Q: The target is a putative cupin domain-containing protein from Pseudomonadota: MSGNLFAGLPSAPEADEHFEQLHAGAGVRIERIVSTGQCSPPGFWYEQPDDEWVVLLSGSAQLRLADEAAPRMLRPGDWVFIPARARHRVEATDPEQVSVWLAVHLPAATV

The starting binder is a nanobody, numbered sequentially: EVQLVESGGGLVQPGGSLRLSCAASGFTFSSYAMAWYRQAPGKGRELVAGIRSSGRRAYADSVKGRFTISRDNAKNTLYLQMNSLRPEDTAVYYCAANRKSALFSPDWDHWGQGTLVTVSS

Here is the predicted structure of the unmutated complex.
């Protein structure tokens, strides 16, 4: 099975991000995320038990990790490792370009 | 017919715990995003926690570290474990479902009837 991460992108801004699972197996999940200017509402944070490795492939974004003083400014090619249970939110995505993300969710290391 | 039926609400002292359940039927539960909203007297409904079909979860800052959302796709049931409850958590809690699997959607397709949680001594 194969595809192109830039295929089937929206031609105009949408109310919701698009999420597509590309693969899942052995505790790993791989998904494409497409943003057309959406961001996390004020006061909301993602927090999940898995590790996440995410790369931005187009557009731009501001990713906030709760323990950091400022958001990370992401450009195409930038990746971030988000450890399990780390609270994070997306403070902005590009208002004029489609932002395409590839996210890999991994089981957290056991202690 | 689509149904979302909440249960597990009640009266609890501050610092206590409750576990809410939402039994779902009439749609493909595993493909929907699910959420808990709450509505305190005189307030609008507010999102408390959500979980996508993929398991990605988000929480309101006001409940961080105290509430855990989960789902059991085999039982078509959504859960909210509420620990360290505070008086400001007093509200009617509603289950909601979204076919687009988007947690921050302005429109949710289905709503339950609500279950009352009262936190007071």
């Amino acid at each position: 099975m194969s595809g192109n991460l830039f295929a089937g992108l929206p031609s105009a801004p949408e109310a919701d991000e698009h999420f597509e699972q590309l693969h899942a197996g052995a505790g790993v999940r791989i998904e494409r995320i497409v943003s057309t200017g959406q961001c996390s509402p004020p006061g909301f944070w993602y927090e999940q038990p898995d590790d996440e490795w995410v790369v931005l492939l187009s557009g731009s974004a501001q990713l906030r990790l709760a323990d950091e003083a400022a958001p990370r400014m992401l450009r195409p090619g930038d990746w971030v490792f988000i450890p399990a249970r780390a609270r994070h939110r997306v403070e902005a995505t590009d208002p004029e370009q489609v932002s395409v993300w590839l996210a890999v969710h991994l089981p957290a290391a056991t202690v | 017919e689509v149904q979302l039926v909440e249960s597990g609400g009640g009266l609890v002292q501050p610092g206590g715990s409750l576990r809410l359940s939402c039994a779902a039927s009439g749609f493909t539960f595993s493909s929907y995003a699910m959420a808990w909203y709450r509505q305190a007297p005189g307030k609008g409904r507010e999102l408390v926690a959500g979980i996508r079909s993929s398991g990605r979860r988000a929480y309101a800052d006001s409940v961080k570290g105290r509430f855990t959302i989960s789902r059991d796709n085999a039982k078509n049931t959504l859960y909210l474990q509420m620990n360290s409850l505070r008086p400001e958590d007093t509200a009617v809690y509603y289950c909601a479902a979204n076919r687009k699997s988007a947690l921050f959607s302005p429109d949710w397709d289905h709503w339950g009837q609500g279950t009352l949680v009262t936190v007071s001594s």

A: Every complex here is a computed model, and every binding outcome is a prediction rather than a measurement.

Q: Is the binder edit R57->Q, in CDR2, favourable or unfavourable for binding?

A: Neither; it is predicted to be neutral. Glutamine keeps the backbone hydrogen bond to target E47 and rests against target Q48 instead of P49. Arginine's charge seems dispensable here. The starting design remains the parent, the best so far, which only an improvement replaces.

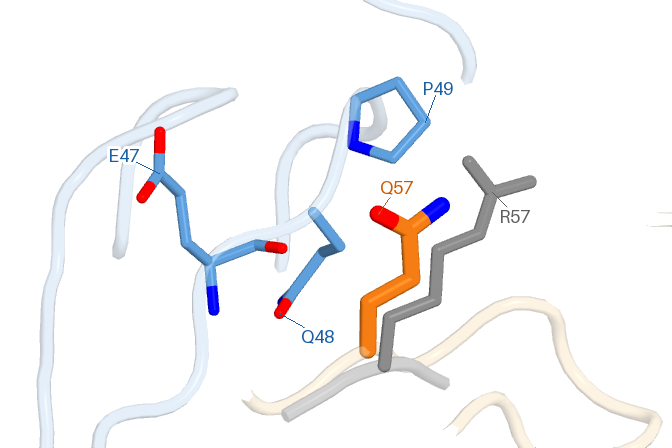
R57->Q is shown with the old side chain gray, the new one orange, and target E47, Q48 and P49 blue. In every panel, a dashed line is a polar contact in that particular model; some don't hold up in repeat predictions, and the text doesn't count them.

Q: Is the R57->F variant worse at binding than the parent?

A: Yes, it is predicted to be worse. Phenylalanine keeps the backbone bond and lies across target E47, Q48 and P49, while binder Y59 loses contact with E47. The ring may compete with its neighbour for space.

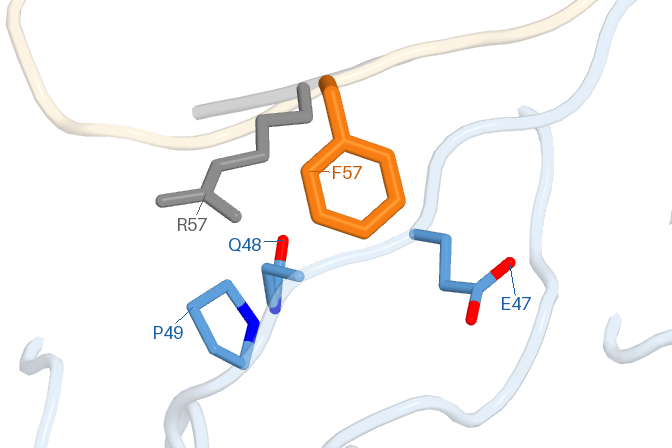
R57->F is shown beside target E47, Q48 and P49.

Q: Would you expect R57->V to loosen the binder's hold?

A: Yes, the predicted hold loosens greatly. The variant cannot be placed reliably on the target, so there are no new contacts to interpret. Branching so near the backbone might disturb the pairing with target E47, but that is conjecture.

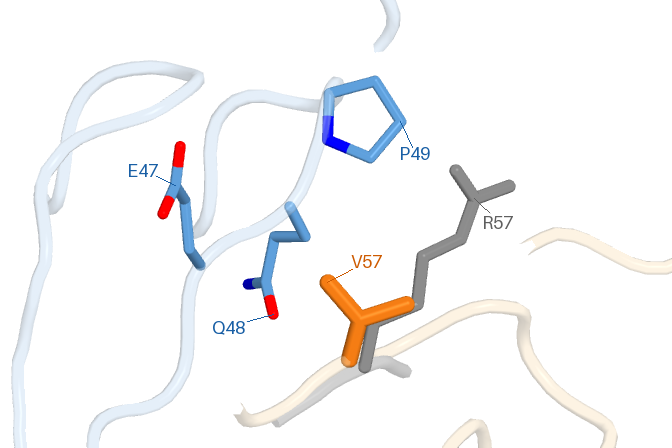
R57->V is shown with target E47, Q48 and P49.

Q: How does Y59->N, also in CDR2, look for binding?

A: Poor; predicted binding deteriorates. The backbone hydrogen bond to target W45 survives, but asparagine lacks tyrosine's contact with target E47, and binder R57 comes away from target P49. This polar amide may be a poor local fit.

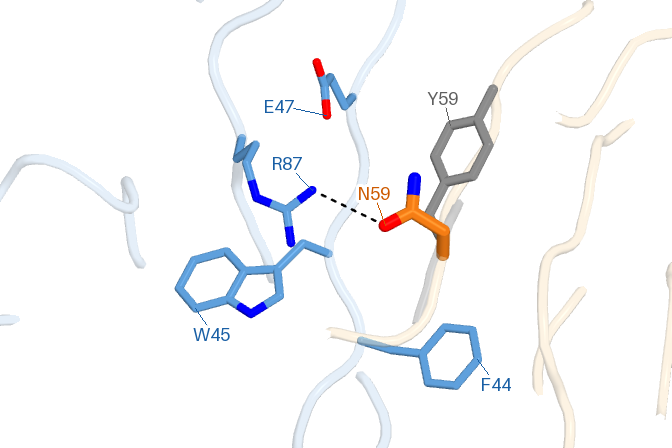
Y59->N is shown with target F44, W45, E47 and R87.

Q: True or false: A58->K, in CDR2, changes binding very little.

A: False; predicted binding deteriorates sharply. Alanine sits against target Y46, between two binder residues that pair with the target's backbone. A long, charged lysine probably doesn't fit, though the variant's model is too uncertain to show this.

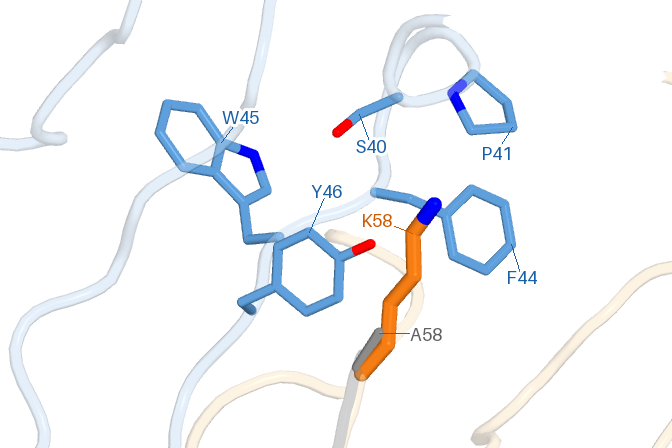
A58->K is laid onto the parent's pose, with target S40, P41, F44, W45 and Y46.

Q: I only have budget for variants that improve binding. Does P106->V, in CDR3, qualify?

A: It doesn't; predicted binding is flat. Proline and valine both merely graze target D16, so there seems little to gain or lose.

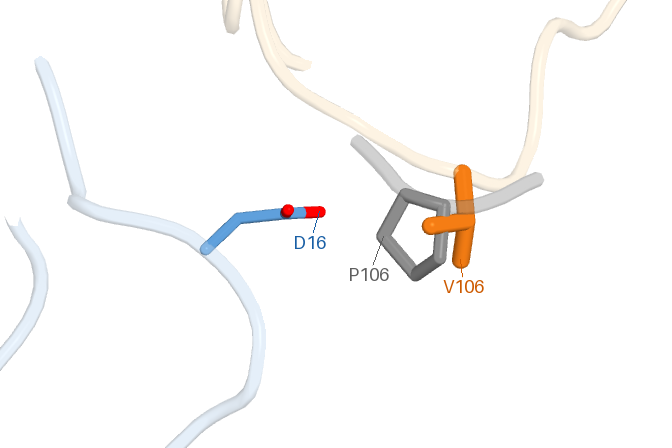
P106->V is shown beside target D16.

Q: Is R56->N, in CDR2, favourable or unfavourable?

A: Neither, by prediction. Arginine's contact with target Y46 and salt bridge to target E52 give way to a hydrogen bond with target H105. Binder K100 and P106 also meet target D16 and A15, respectively, so gains may offset losses.

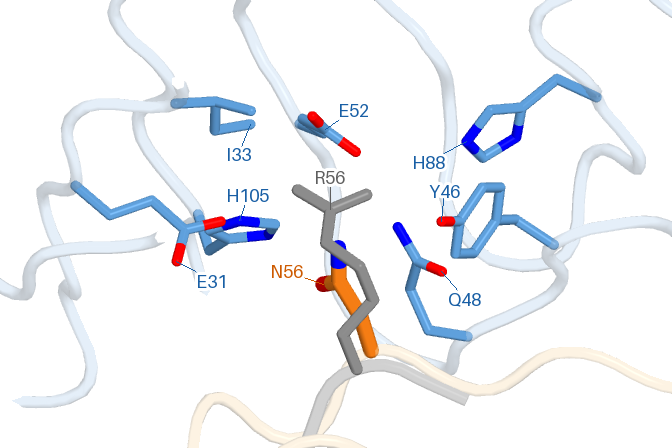
R56->N is shown among target E31, I33, Y46, Q48, E52, H88 and H105.

Q: Does R57->W bind worse than the parent?

A: Yes, computed binding is worse. Tryptophan keeps the backbone pairing, adds a hydrogen bond to target E47's backbone, and touches target E47, Q48, P49 and R85. As with phenylalanine, binder Y59 loses its E47 contact, which suggests crowding.

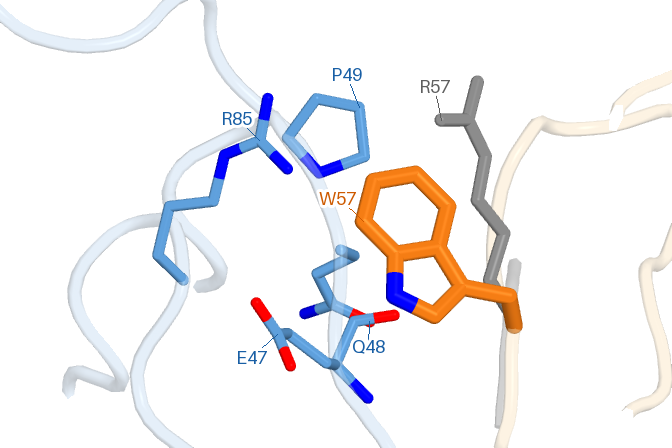
R57->W is shown with target E47, Q48, P49 and R85.

Q: Would you expect Y59->S to loosen the hold?

A: No, the predicted hold is about the same. Like asparagine, serine keeps the bond to target W45 and loses contact with target E47. Binder R57 again leaves target P49, but here it and binder R56 engage target Q48, which may compensate.

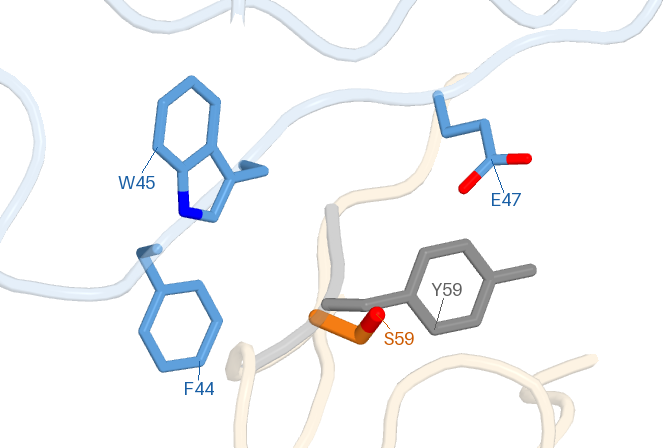
Y59->S is shown with target F44, W45 and E47.

Q: How does R57->Y look?

A: Poor; modelled binding declines. Tyrosine keeps the backbone bond, covers target E47, Q48 and P49, and hydrogen-bonds to target E47 and R85. Binder Y59 again loses its E47 contact. Extra polar bonds apparently cannot repay the cost of a ring here.

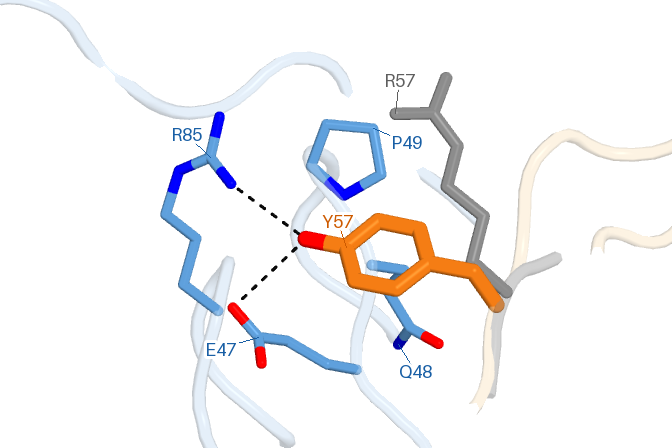
R57->Y is shown beside target E47, Q48, P49 and R85.

Q: True or false: S101->Q, in CDR3, changes binding very little.

A: False; predicted binding improves. Serine hardly reaches target F19, whereas glutamine rests against it, probably because the longer side chain spans the gap to the ring. This variant becomes the parent.

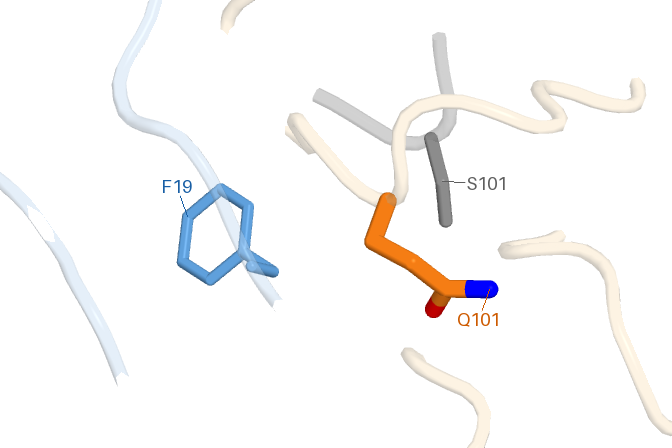
S101->Q is shown beside target F19.

Q: Does Y59->I qualify for my improvements-only budget?

A: It qualifies; predicted binding goes up. Isoleucine preserves both the backbone bond to target W45 and the contact with target E47. Binder R57 leaves target P49, but binder R56 gains packing and a hydrogen bond with target Q48, and binder L103 meets target Y46. A compact hydrophobic side chain may let its neighbours settle better. The new parent carries I59 and Q101.

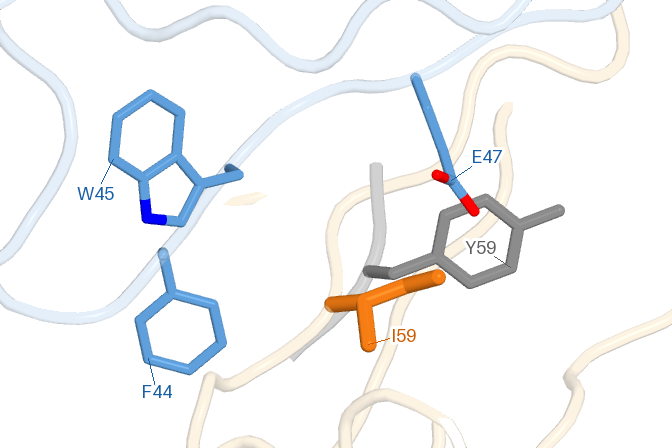
Y59->I is shown with target F44, W45 and E47.

Q: Is Q101->N favourable or unfavourable?

A: Strongly unfavourable in the prediction. Asparagine has the same amide but is a methylene shorter, and only brushes target F19. Binder R56 also loses its hydrogen bond to target Q48. Together with serine, this suggests that reach matters here.

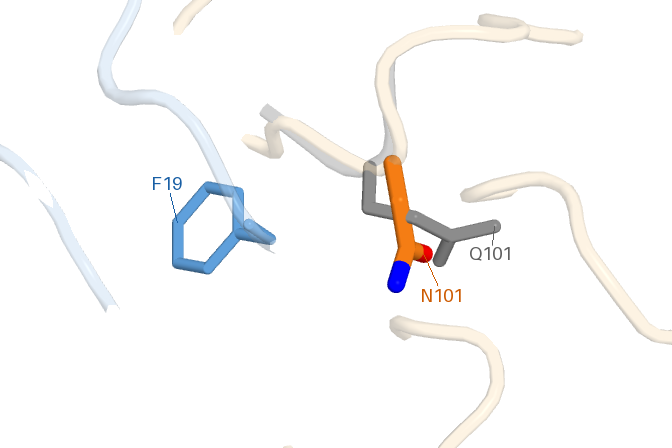
Q101->N is shown beside target F19.

Q: With I59 and Q101 in place, is R57->W worse than the parent?

A: Yes, it is predicted to be worse. Tryptophan keeps the backbone bond and adds contact with target E47 and Q48, while binder I59 loses its own with E47. The apparent crowding persists with a smaller neighbour.

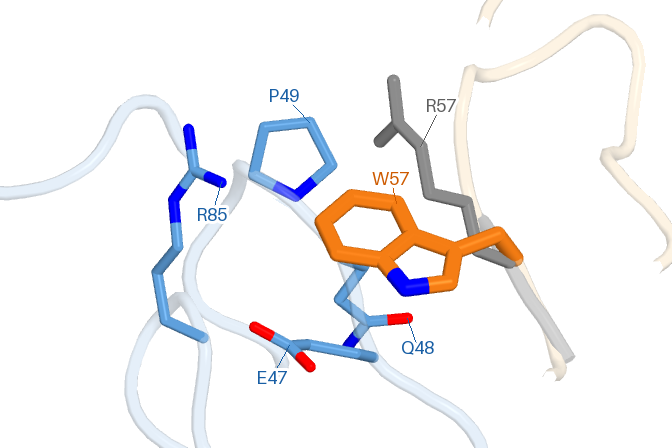
R57->W is shown with target E47, Q48, P49 and R85.

Q: Would you expect R52->Q, in CDR2, to loosen the hold?

A: No, the predicted hold tightens. In the parent, this arginine lies against target F19; glutamine only skims target F19 and E31. Binder R56, however, gains a salt bridge to E31 and a hydrogen bond to target H105, giving up packing with target Q48 and a bond to target H88. Binder L103 also leaves target Y46. Removing one arginine may free the other to use this acidic patch. Q52 is carried into the parent.

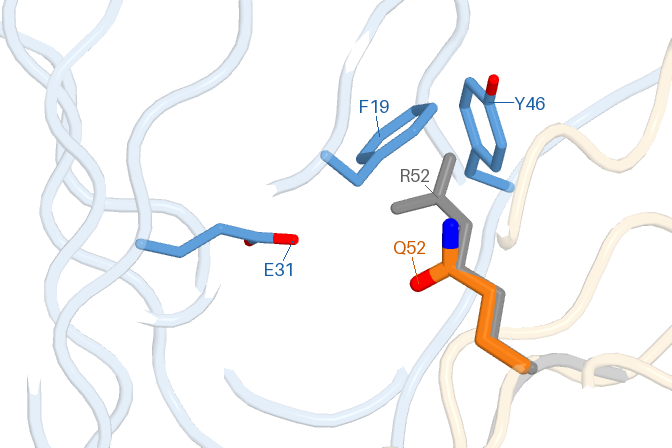
R52->Q is shown with target F19, E31 and Y46.

Q: How does S105->Y, in CDR3, look?

A: Very poor; predicted binding falls steeply. Serine hydrogen-bonds to target D16, whereas tyrosine finds no stable partner. Binder K100 loses its salt bridge to D16, and binder P106 and R57 lose packing with target A15 and E47, respectively. The bulky ring probably pushes CDR3 out of position.

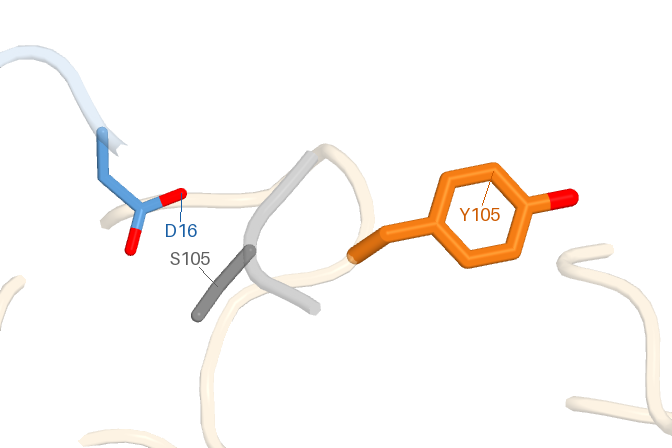
S105->Y is shown beside target D16.

Q: True or false: R57->M changes binding very little.

A: True, as modelled. Methionine keeps both the backbone bond and the packing with target E47, although binder A58 loses contact with target Y46. A flexible, unbranched chain seems an adequate substitute. The parent keeps R57.

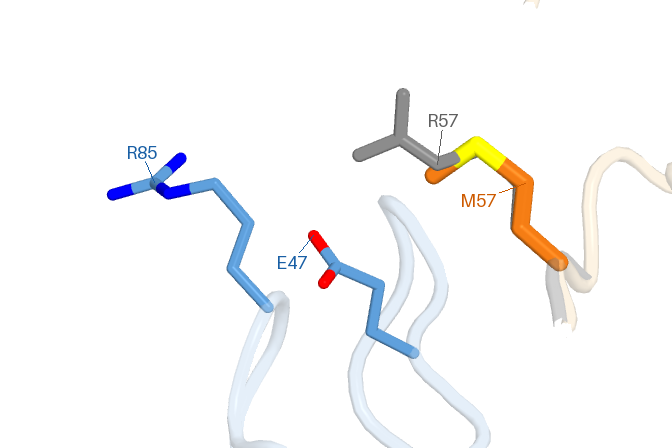
R57->M is shown with target E47 and R85.

Q: Does A102->R, in CDR3, earn a place in my budget?

A: It doesn't; predicted binding drops a long way. Both residues touch target D16, but arginine forms no salt bridge with it. Binder S105 gains a backbone hydrogen bond with D16, while binder K100 loses its salt bridge there and binder P106 leaves target A15. The added bulk and charge may upset the loop's fit.

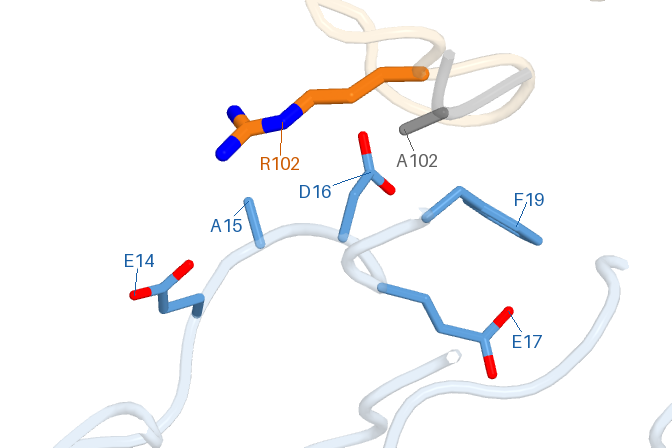
A102->R is shown with target E14, A15, D16, E17 and F19.

Q: Which design is best overall?

A: The one combining R52->Q, Y59->I and S101->Q. Its interface is modelled with confidence, and it is predicted to bind far better than the start.

Its sequence is: EVQLVESGGGLVQPGGSLRLSCAASGFTFSSYAMAWYRQAPGKGRELVAGIQSSGRRAIADSVKGRFTISRDNAKNTLYLQMNSLRPEDTAVYYCAANRKQALFSPDWDHWGQGTLVTVSS

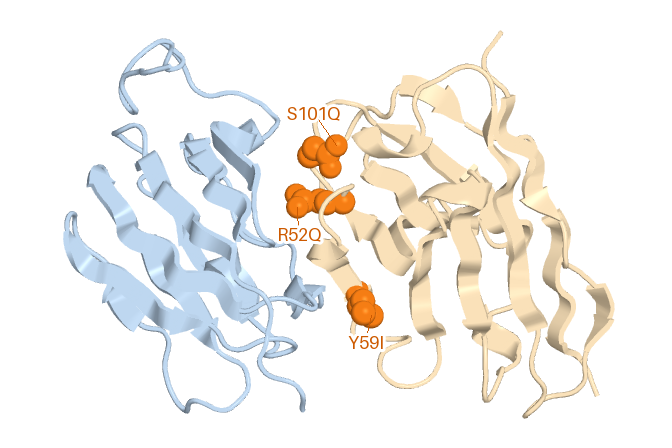
The final complex is shown with the target pale blue, the binder pale orange, and binder Q52, I59 and Q101 as orange spheres.

Q: What does this target want from a binder?

A: The predictions favour backbone pairing of binder positions 57, 59 and 61 with target E47, W45 and G43, respectively, with binder D61 also forming a salt bridge to target R87. Binder L47, A58, A60 and F104 cover the aromatic patch of target F44 and Y46, though of these only A58 is varied.

In the binder's CDR2, they favour alanine over lysine at 58, compact hydrophobic isoleucine at 59, and a flexible chain at 57, avoiding aromatic rings and valine. Glutamine is preferred at 52, apparently letting binder R56 pair with target E31 and E52.

In CDR3, they favour glutamine's reach from 101 to target F19. Near target D16, they favour small residues at 102 and 105, which leave binder K100's salt bridge intact; arginine at 102 and tyrosine at 105 are predicted to be very costly.